# Side-chain swaps in a minibinder against STAG3-like protein 3

The starting design is a 92-residue helical minibinder, modelled against a largely helical surface of human STAG3-like protein 3.

Target sequence: MIFSMLRKLPKVTCRDVLPEIRAICIEEIGCWMQSYSTSFLTDSYLKYIGWTLHDKHREVRVKCVKALKGLYGNRDLTARLELFTGCFKDWMVSMIMDREYSVAVEAVRLLILILKNMEGVLMDVDCESVYPIV

Starting binder sequence: MSERLRRFRPPRNIDDAIEQLAELAEEFRDDEPSRYAAVFARTVLSRAREKGLLTDSSSAIFEGALAYIQGREEGRSDPEDPMSFVFRFVRS

This is the structural model for those sequences.
């Protein structure tokens, strides 16, 4: 019954969802990763954040970066971020040049947390990219 | 098969969606991934309502959670990833 009703509904694409709703989803996933890390801080869920770092809308990108800041800011969690960091480091560094100033500033703050809390993850070249922001 | 889901219907508005998601979370408290999908969807819609975002997205979020739970009842949904339905919203 319900399955057949669901098949009658129009197919909804990701493009139909308001950026504000996408931002709420990302923020909430980030909160769950911090609060229920045993269950939700996994590479499967982190991948959702990583893919969304490319979002066209600045408010969504800002929420992605802020969610990551919450994770990288907690040294108890950083061991579980190693694979994600390896996969998305170059993109996170590139975001310091984001066309939206609010995204770029948050990206710099994120990289500072990564430098502080994950020894040896960023190379000297990556650190030089942060320094020119000032 | 989906007897537990028979009383759930397309929501009329965001308030109805939130109410039905609360009922879904209670109905499936014995299946942790299903409960998480319902709770996550309810939380997202509650926050959207607080911000005045009353859109067709409420139907999409409800339908995503319901489809995930239906898939679990039928043995088709990934038990490790109760939030996979969010990808339909996030990647656009």
């Amino acid at each position: 019954m319900i399955f057949s009703m669901l098949r009658k509904l129009p197919k909804v694409t990701c493009r139909d969802v308001l950026p504000e709703i996408r931002a709420i989803c990302i923020e909430e996933i980030g909160c769950w990763m911090q609060s229920y890390s045993t269950s939700f801080l996994t590479d499967s869920y982190l991948k959702y954040i990583g893919w969304t770092l490319h979002d066209k809308h600045r408010e969504v990108r800002v929420k992605c970066v802020k969610a990551l800041k919450g994770l990288y800011g907690n040294r108890d969690l950083t061991a579980r971020l190693e694979l994600f960091t390896g996969c998305f480091k170059d993109w996170m560094v590139s975001m310091i040049m984001d066309r939206e100033y609010s995204v770029a500033v948050e990206a710099v703050r994120l990289l500072i947390l990564i430098l502080k809390n994950m020894e040896g993850v960023l190379m000297d070249v990556d650190c030089e990219s942060v320094y020119p922001i000032v | 098969m989906s007897e537990r889901l028979r009383r759930f219907r397309p929501p009329r508005n965001i308030d109805d969606a939130i109410e039905q998601l609360a009922e879904l979370a209670e109905e499936f408290r014995d299946d942790e991934p299903s409960r998480y999908a319902a709770v996550f969807a309810r939380t997202v819609l509650s926050r959207a309502r607080e911000k005045g975002l009353l859109t067709d997205s409420s139907s999409a979020i409800f339908e995503g959670a319901l489809a995930y739970i239906q898939g679990r009842e039928e043995g088709r949904s990934d038990p490790e990833d109760p939030m996979s339905f969010v990808f339909r919203f996030v990647r656009s």

Binder helix 2 lays Y36, V39, F40 and V44 across a patch that includes target I24, C25, I29 and W32, while binder R47 forms salt bridges with target E27 and E28. The binder's M83 loop and helix 4 reach target Y45 and Y48. Both chains have a Y36 and an F40, so watch whose is meant.

Every structure and every effect on binding here comes from computation, and none from experiment. Each trial is compared with the parent sequence, the best design up to that point.

1. What happens when the binder takes E63->L and V90->A? Prediction: binding is about unchanged. L63 finds target M5 and L9, where glutamate had no lasting partner, while position 90 gives up target I26 and T52 for R22. Gain and loss may cancel, and the starting design remains the parent sequence.

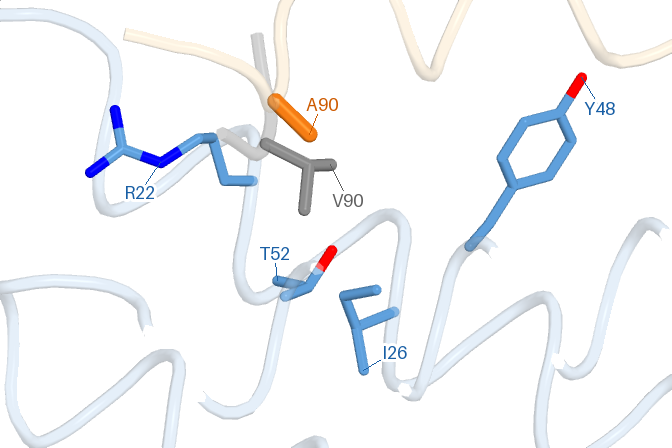
V90->A beside target R22, I26 and T52, with the old side chain gray, the new one orange and target residues blue. Only one of the repeated predictions is pictured each time, with dashes for its possible hydrogen bonds; the discussion ignores those that don't recur across predictions.

2. How does the design fare with V44->I and M83->S? Prediction: it comes out level, and neither swap is kept. I44 adds target E28 to its contacts with I24 and C25. The small, polar S83 leaves target W32 and F40, but lies against Y45 and Y48 and makes a backbone hydrogen bond to Y45, which may compensate as the binder shifts.

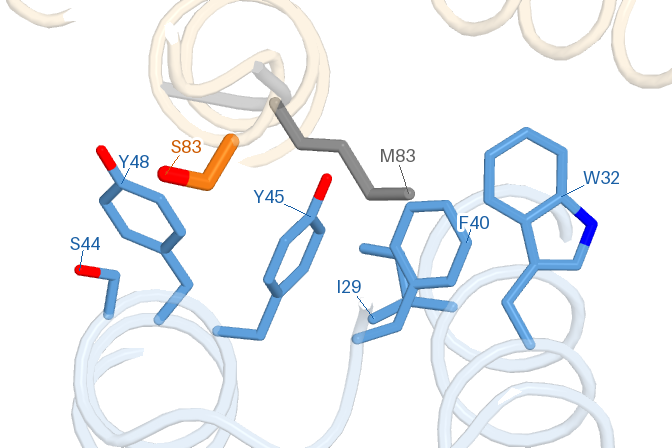
M83->S among target W32, F40, Y45 and Y48.

3. What should we expect from Y36->W with E80->A? Prediction: the pair improves binding and enters the parent sequence. Binder W36 keeps the tyrosine's contacts with target W32 and F40 and adds target Y36, while position 80 only grazes target Y45 before and after. A broader ring plausibly suits this aromatic patch, though the two swaps cannot be credited separately.

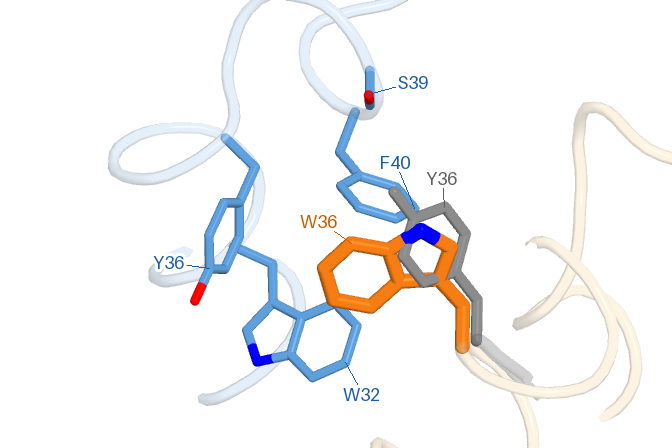
Binder Y36->W near target W32, Y36, S39 and F40.

4. Suppose we introduce two leucines, I61->L and F87->L? Prediction: they are harmless but bring no gain, so both are dropped. L61 keeps target I21 and adds C25. Position 87 holds on to target Y48 and exchanges W51 for C25 and I29 in a shifted pose, suggesting that a nonaromatic hydrophobic side chain can serve here.

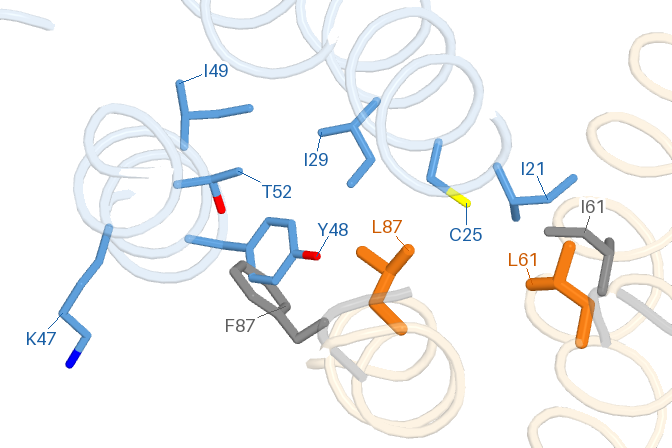
F87->L and I61->L with target I21, C25, I29 and Y48.

5. Where do D81->L and F89->L take us? Prediction: this design comes out behind and is set aside. Position 81 trades its hydrogen bond to target S44 for packing against S44 and Y45. L89 keeps target V17 but leaves R22 for L9, T13 and C14. The binder moves, and its P82 loses target F40, but these contacts do not single out a cause.

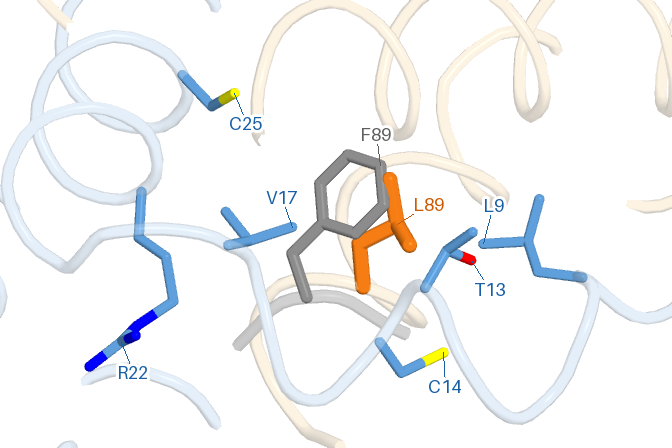
F89->L near target L9, T13, C14, V17 and R22.

6. What if F89->L is paired with V90->L? Prediction: the design binds slightly more tightly and becomes the parent sequence. Position 89 exchanges target R22 for C14 while keeping V17, and position 90 exchanges target T52 for I26 while keeping R22. The neighbouring leucines may fit these nonpolar side chains a little better, but the small gain belongs to the pair.

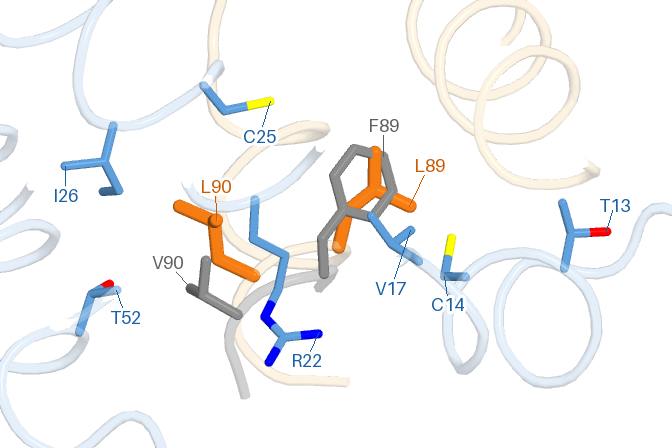
V90->L and F89->L alongside target C14, V17, R22 and I26.

7. How does the interface respond to F40->W and L53->Y? Prediction: binding is far weaker, and the swaps are discarded. Binder W40 meets the same target residues as the phenylalanine did, C25, E28, I29 and W32, and Y53 adds target I24 to E20 and I21. However, binder K51, T55 and I61 lose their hold on target I24, L18 and I21, respectively. The larger rings may crowd out nearby packing.

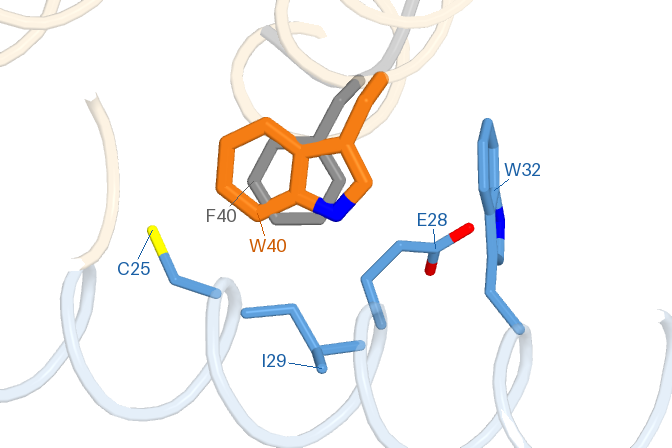
Binder F40->W against target C25, E28, I29 and W32.

8. What comes of T43->L together with L53->V? Prediction: the design falls far behind, leaving the parent sequence in place. Position 43 moves from target E28 to W32, and the shorter V53 retains target E20 but loses I21. The binder shifts, and its S57 loses a hydrogen bond to the backbone of target L18. Disturbed packing around target L18 and I21 is a possible cause, though either swap could be responsible.

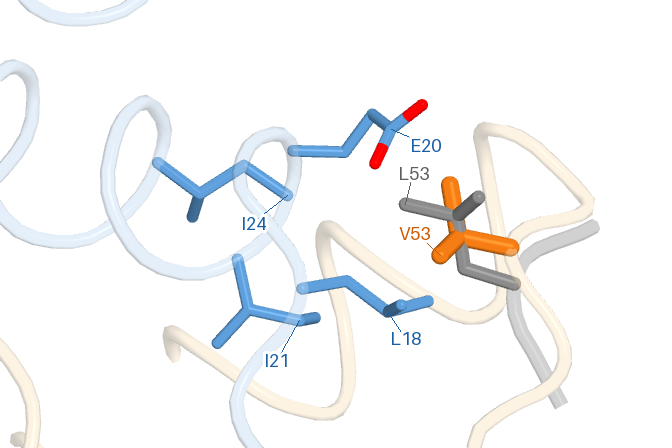
L53->V beside target L18, E20, I21 and I24.

9. What do D81->L and M83->L do in the loop before helix 4? Prediction: they are helpful, and both join the parent sequence. L81 gives up hydrogen bonds to target Y45 and Y48 and rests against Y45. L83 preserves methionine's contacts with target W32, F40 and Y45, backbone hydrogen bond included, and binder P82 regains target F40. A more hydrophobic loop may suit these rings, yet D81->L was also part of the setback in trial 5, so its company seems to matter.

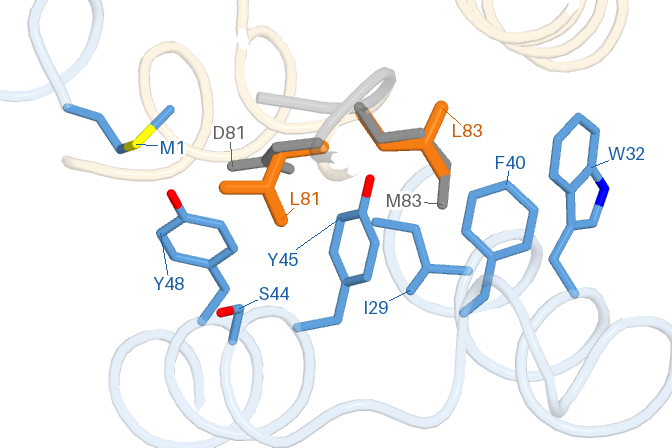
M83->L and D81->L among target W32, F40, Y45 and Y48.

10. What follows from W36->A with V44->I? Prediction: binding hardly changes, and the parent sequence stands. Binder A36 only brushes target W32 and F40, where tryptophan covered those and S39, while I44 again adds target E28. The pose shifts and binder A60 and E63 pick up target V12 and L9, perhaps making up for the missing ring.

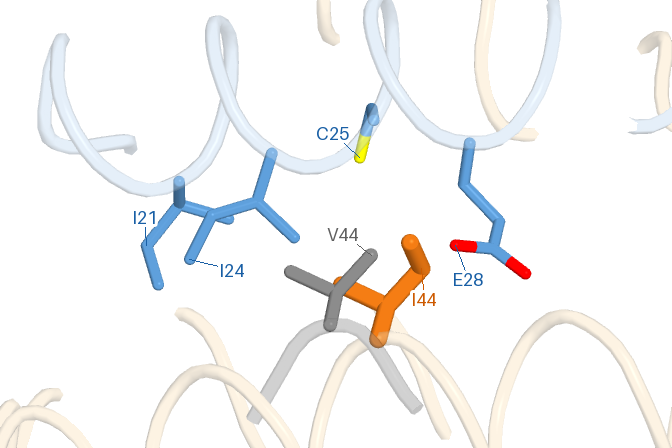
V44->I near target I21, I24, C25 and E28.

11. How about V44->K and F87->W? Prediction: the pair severely impairs binding and is rejected. In the parent sequence, V44 touches target I24 and C25, and F87 sits among target I29, Y45, Y48 and I49. The variant cannot be placed reliably, so its contacts are unknown. Burying a charge or forcing in a larger ring could each be costly, but that is inference.

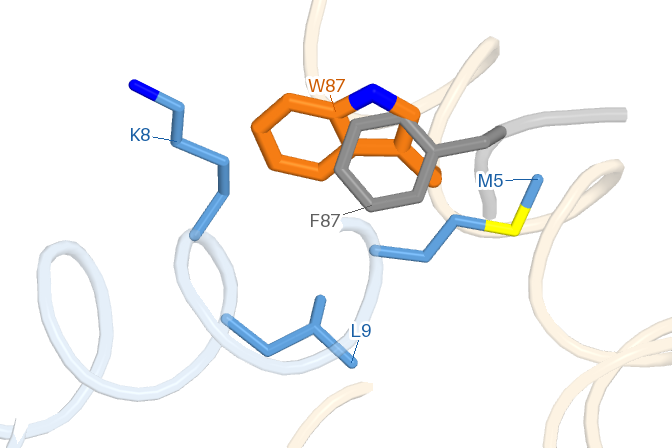
F87->W, with the old binder laid onto the new pose, near target M5, K8 and L9.

12. What does this parent sequence make of V44->I and L83->S? Prediction: the design binds far more weakly and is not kept. I44 adds target E28 as before. S83 hydrogen-bonds to target Y45 and Y48 but abandons W32 and F40, and the shifted binder loses the contacts of L53 with target I21 and T55 with target L18. Lost hydrophobic cover is a reasonable suspect, but the same two residues were tolerated in trial 2, so any such cost depends on the surrounding sequence.

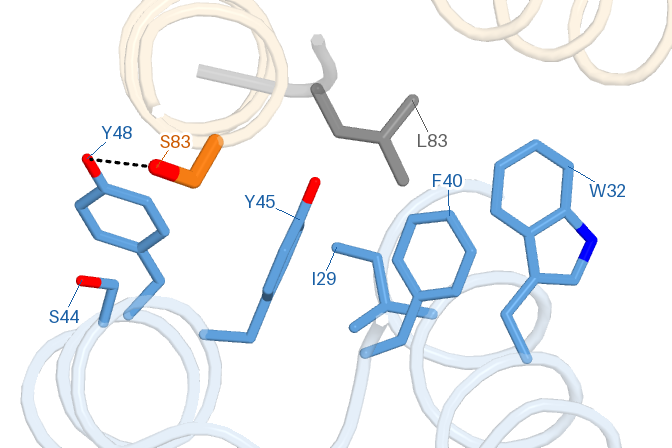
L83->S beside target W32, F40, Y45 and Y48.

13. What is the effect of two alanines, S84->A and S92->A? Prediction: the design ties with the parent sequence, which stays. Position 84 skims target Y45 and Y48 with either side chain. A92 reaches target K56, where serine had no stable contact, but a touch at the very end of the chain probably counts for little.

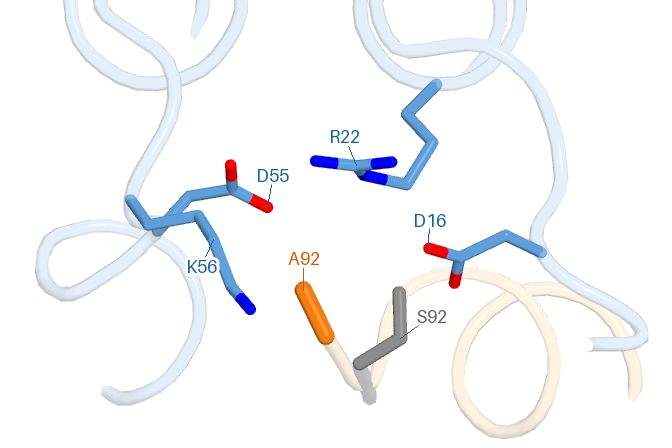
S92->A near target D55 and K56.

14. Which way do F40->L and A48->S move the design? Prediction: they are harmful, and neither is carried forward. Binder L40 retains target W32 but no longer reaches C25, E28 or I29. S48 settles against target I21, which alanine only grazed, while binder I61 loses that residue. Leucine may underfill the space the ring occupied, although its effect is not isolated.

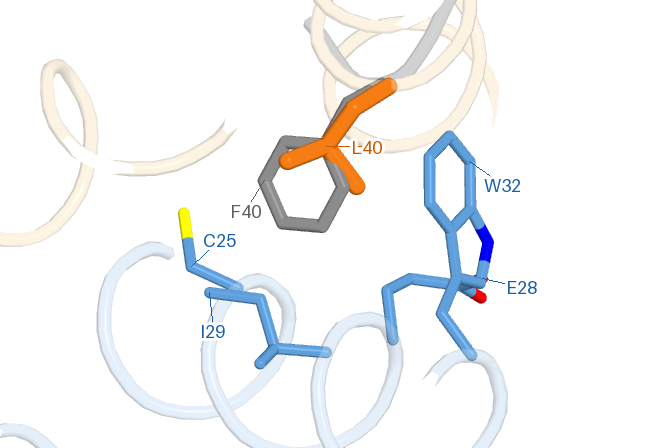
Binder F40->L with target C25, E28, I29 and W32.

15. What if we make T55->I and R88->M? Prediction: binding stays much the same, as does the choice of parent sequence. I55 loses threonine's contact with target L18, and position 88 has no consistent partner either way. As the binder repositions, its D56 forms a salt bridge with target K11, which may offset the loss.

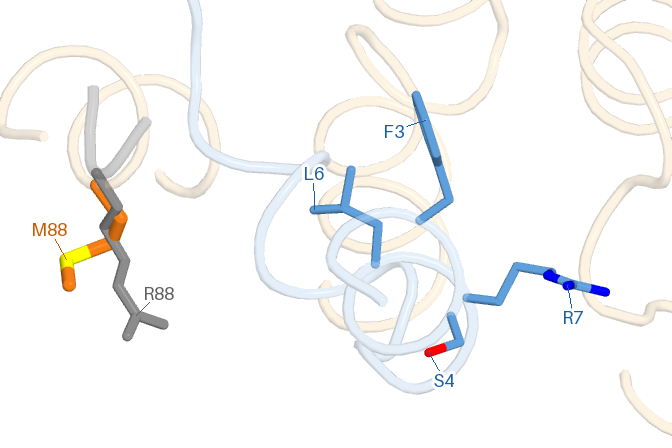
R88->M shown with target F3, S4, L6 and R7.

16. How do T55->V and L90->A compare with the parent sequence? Prediction: they come out about even and are not adopted. V55 lets go of target L18, and A90 leaves target R22 and I26 for Y48 in a shifted pose. The contacts do not explain why this costs so little, but alanine at 90 was also tolerated in trial 1.

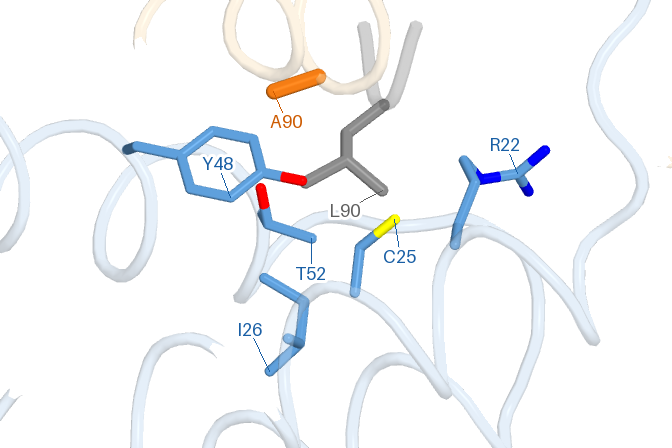
L90->A among target R22, I26 and Y48.

17. What would A60->K and L81->Y bring? Prediction: there is no real change in binding, and the parent sequence holds. K60 forms a salt bridge with target D16 that alanine could not, and Y81 keeps target Y45 while adding a hydrogen bond to S44. Meanwhile the pose moves, and binder T55 and S57 both lose target L18, possibly cancelling the new polar contacts.

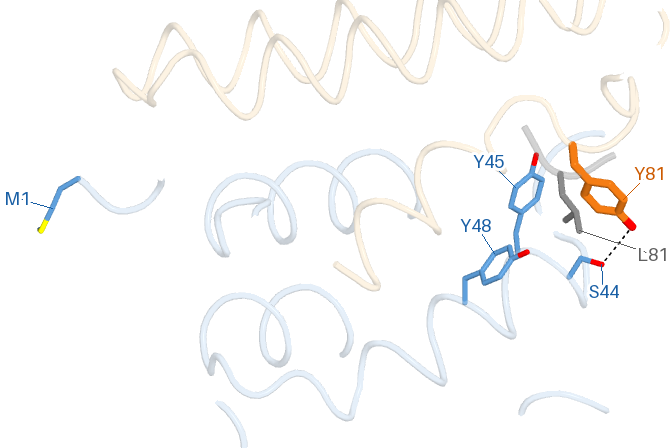
L81->Y beside target S44, Y45 and Y48.

18. Where does the design land with V39->T and S77->V? Prediction: the swaps are harmless, without earning a place in the parent sequence. T39 leans on target W32 as valine did, plausibly because the two have similar shapes. Position 77 makes no lasting contact with the target in either form.

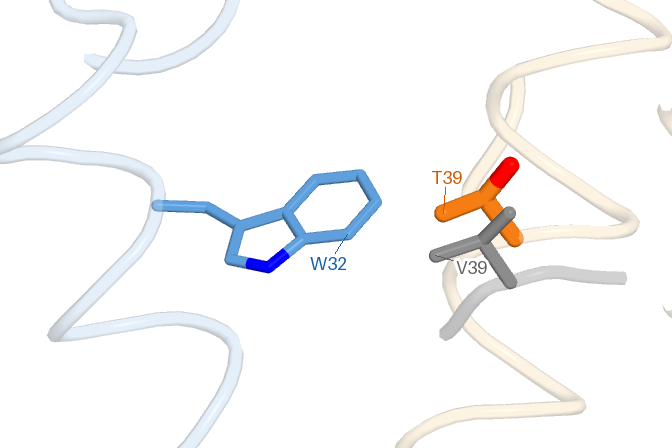
V39->T next to target W32.

The best design overall is the one from trial 9, which comes out far ahead of the start in the prediction and has a confidently modelled interface. It carries Y36->W, E80->A, D81->L, M83->L, F89->L and V90->L.

Final binder sequence: MSERLRRFRPPRNIDDAIEQLAELAEEFRDDEPSRWAAVFARTVLSRAREKGLLTDSSSAIFEGALAYIQGREEGRSDPALPLSFVFRLLRS

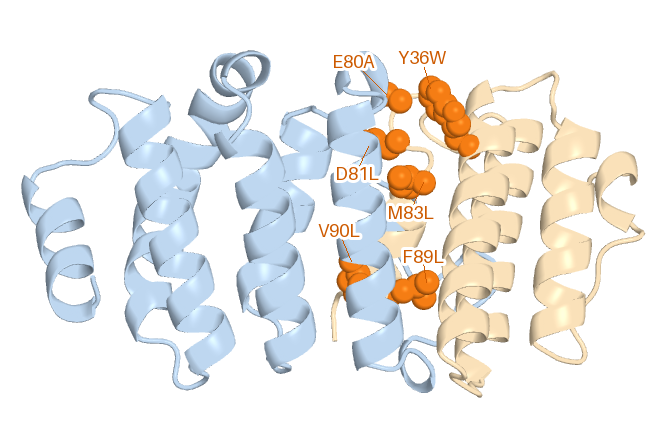
The whole final complex, with the target pale blue, the binder pale orange and side chains that differ from the start as orange spheres.

So what does this target want from a binder? The predictions favor well-fitted hydrophobic side chains over target I21, I24, C25 and I29 and against its aromatic W32, F40, Y45 and Y48. On helix 2, that means phenylalanine at binder position 40 and valine or isoleucine at 44, flanked by T43 and by R47 pairing with target E27 and E28. In the binder's loops, they favor leucine at 53 and leucines together at 81 and 83. On helix 4, phenylalanine or leucine serves at 87, and leucines at 89 and 90 offer a slight edge. Tryptophan at binder position 36 belongs to a helpful pair, though it appears dispensable.

Because the swaps came in pairs, the cautions are provisional. The predictions disfavor designs that enlarge or shrink binder F40 or L53, combine lysine at 44 with tryptophan at 87, or put serine at 83 in the leucine-bearing loop. Extra contacts at the rim, even salt bridges, bring no clear predicted gain when contacts elsewhere slip away.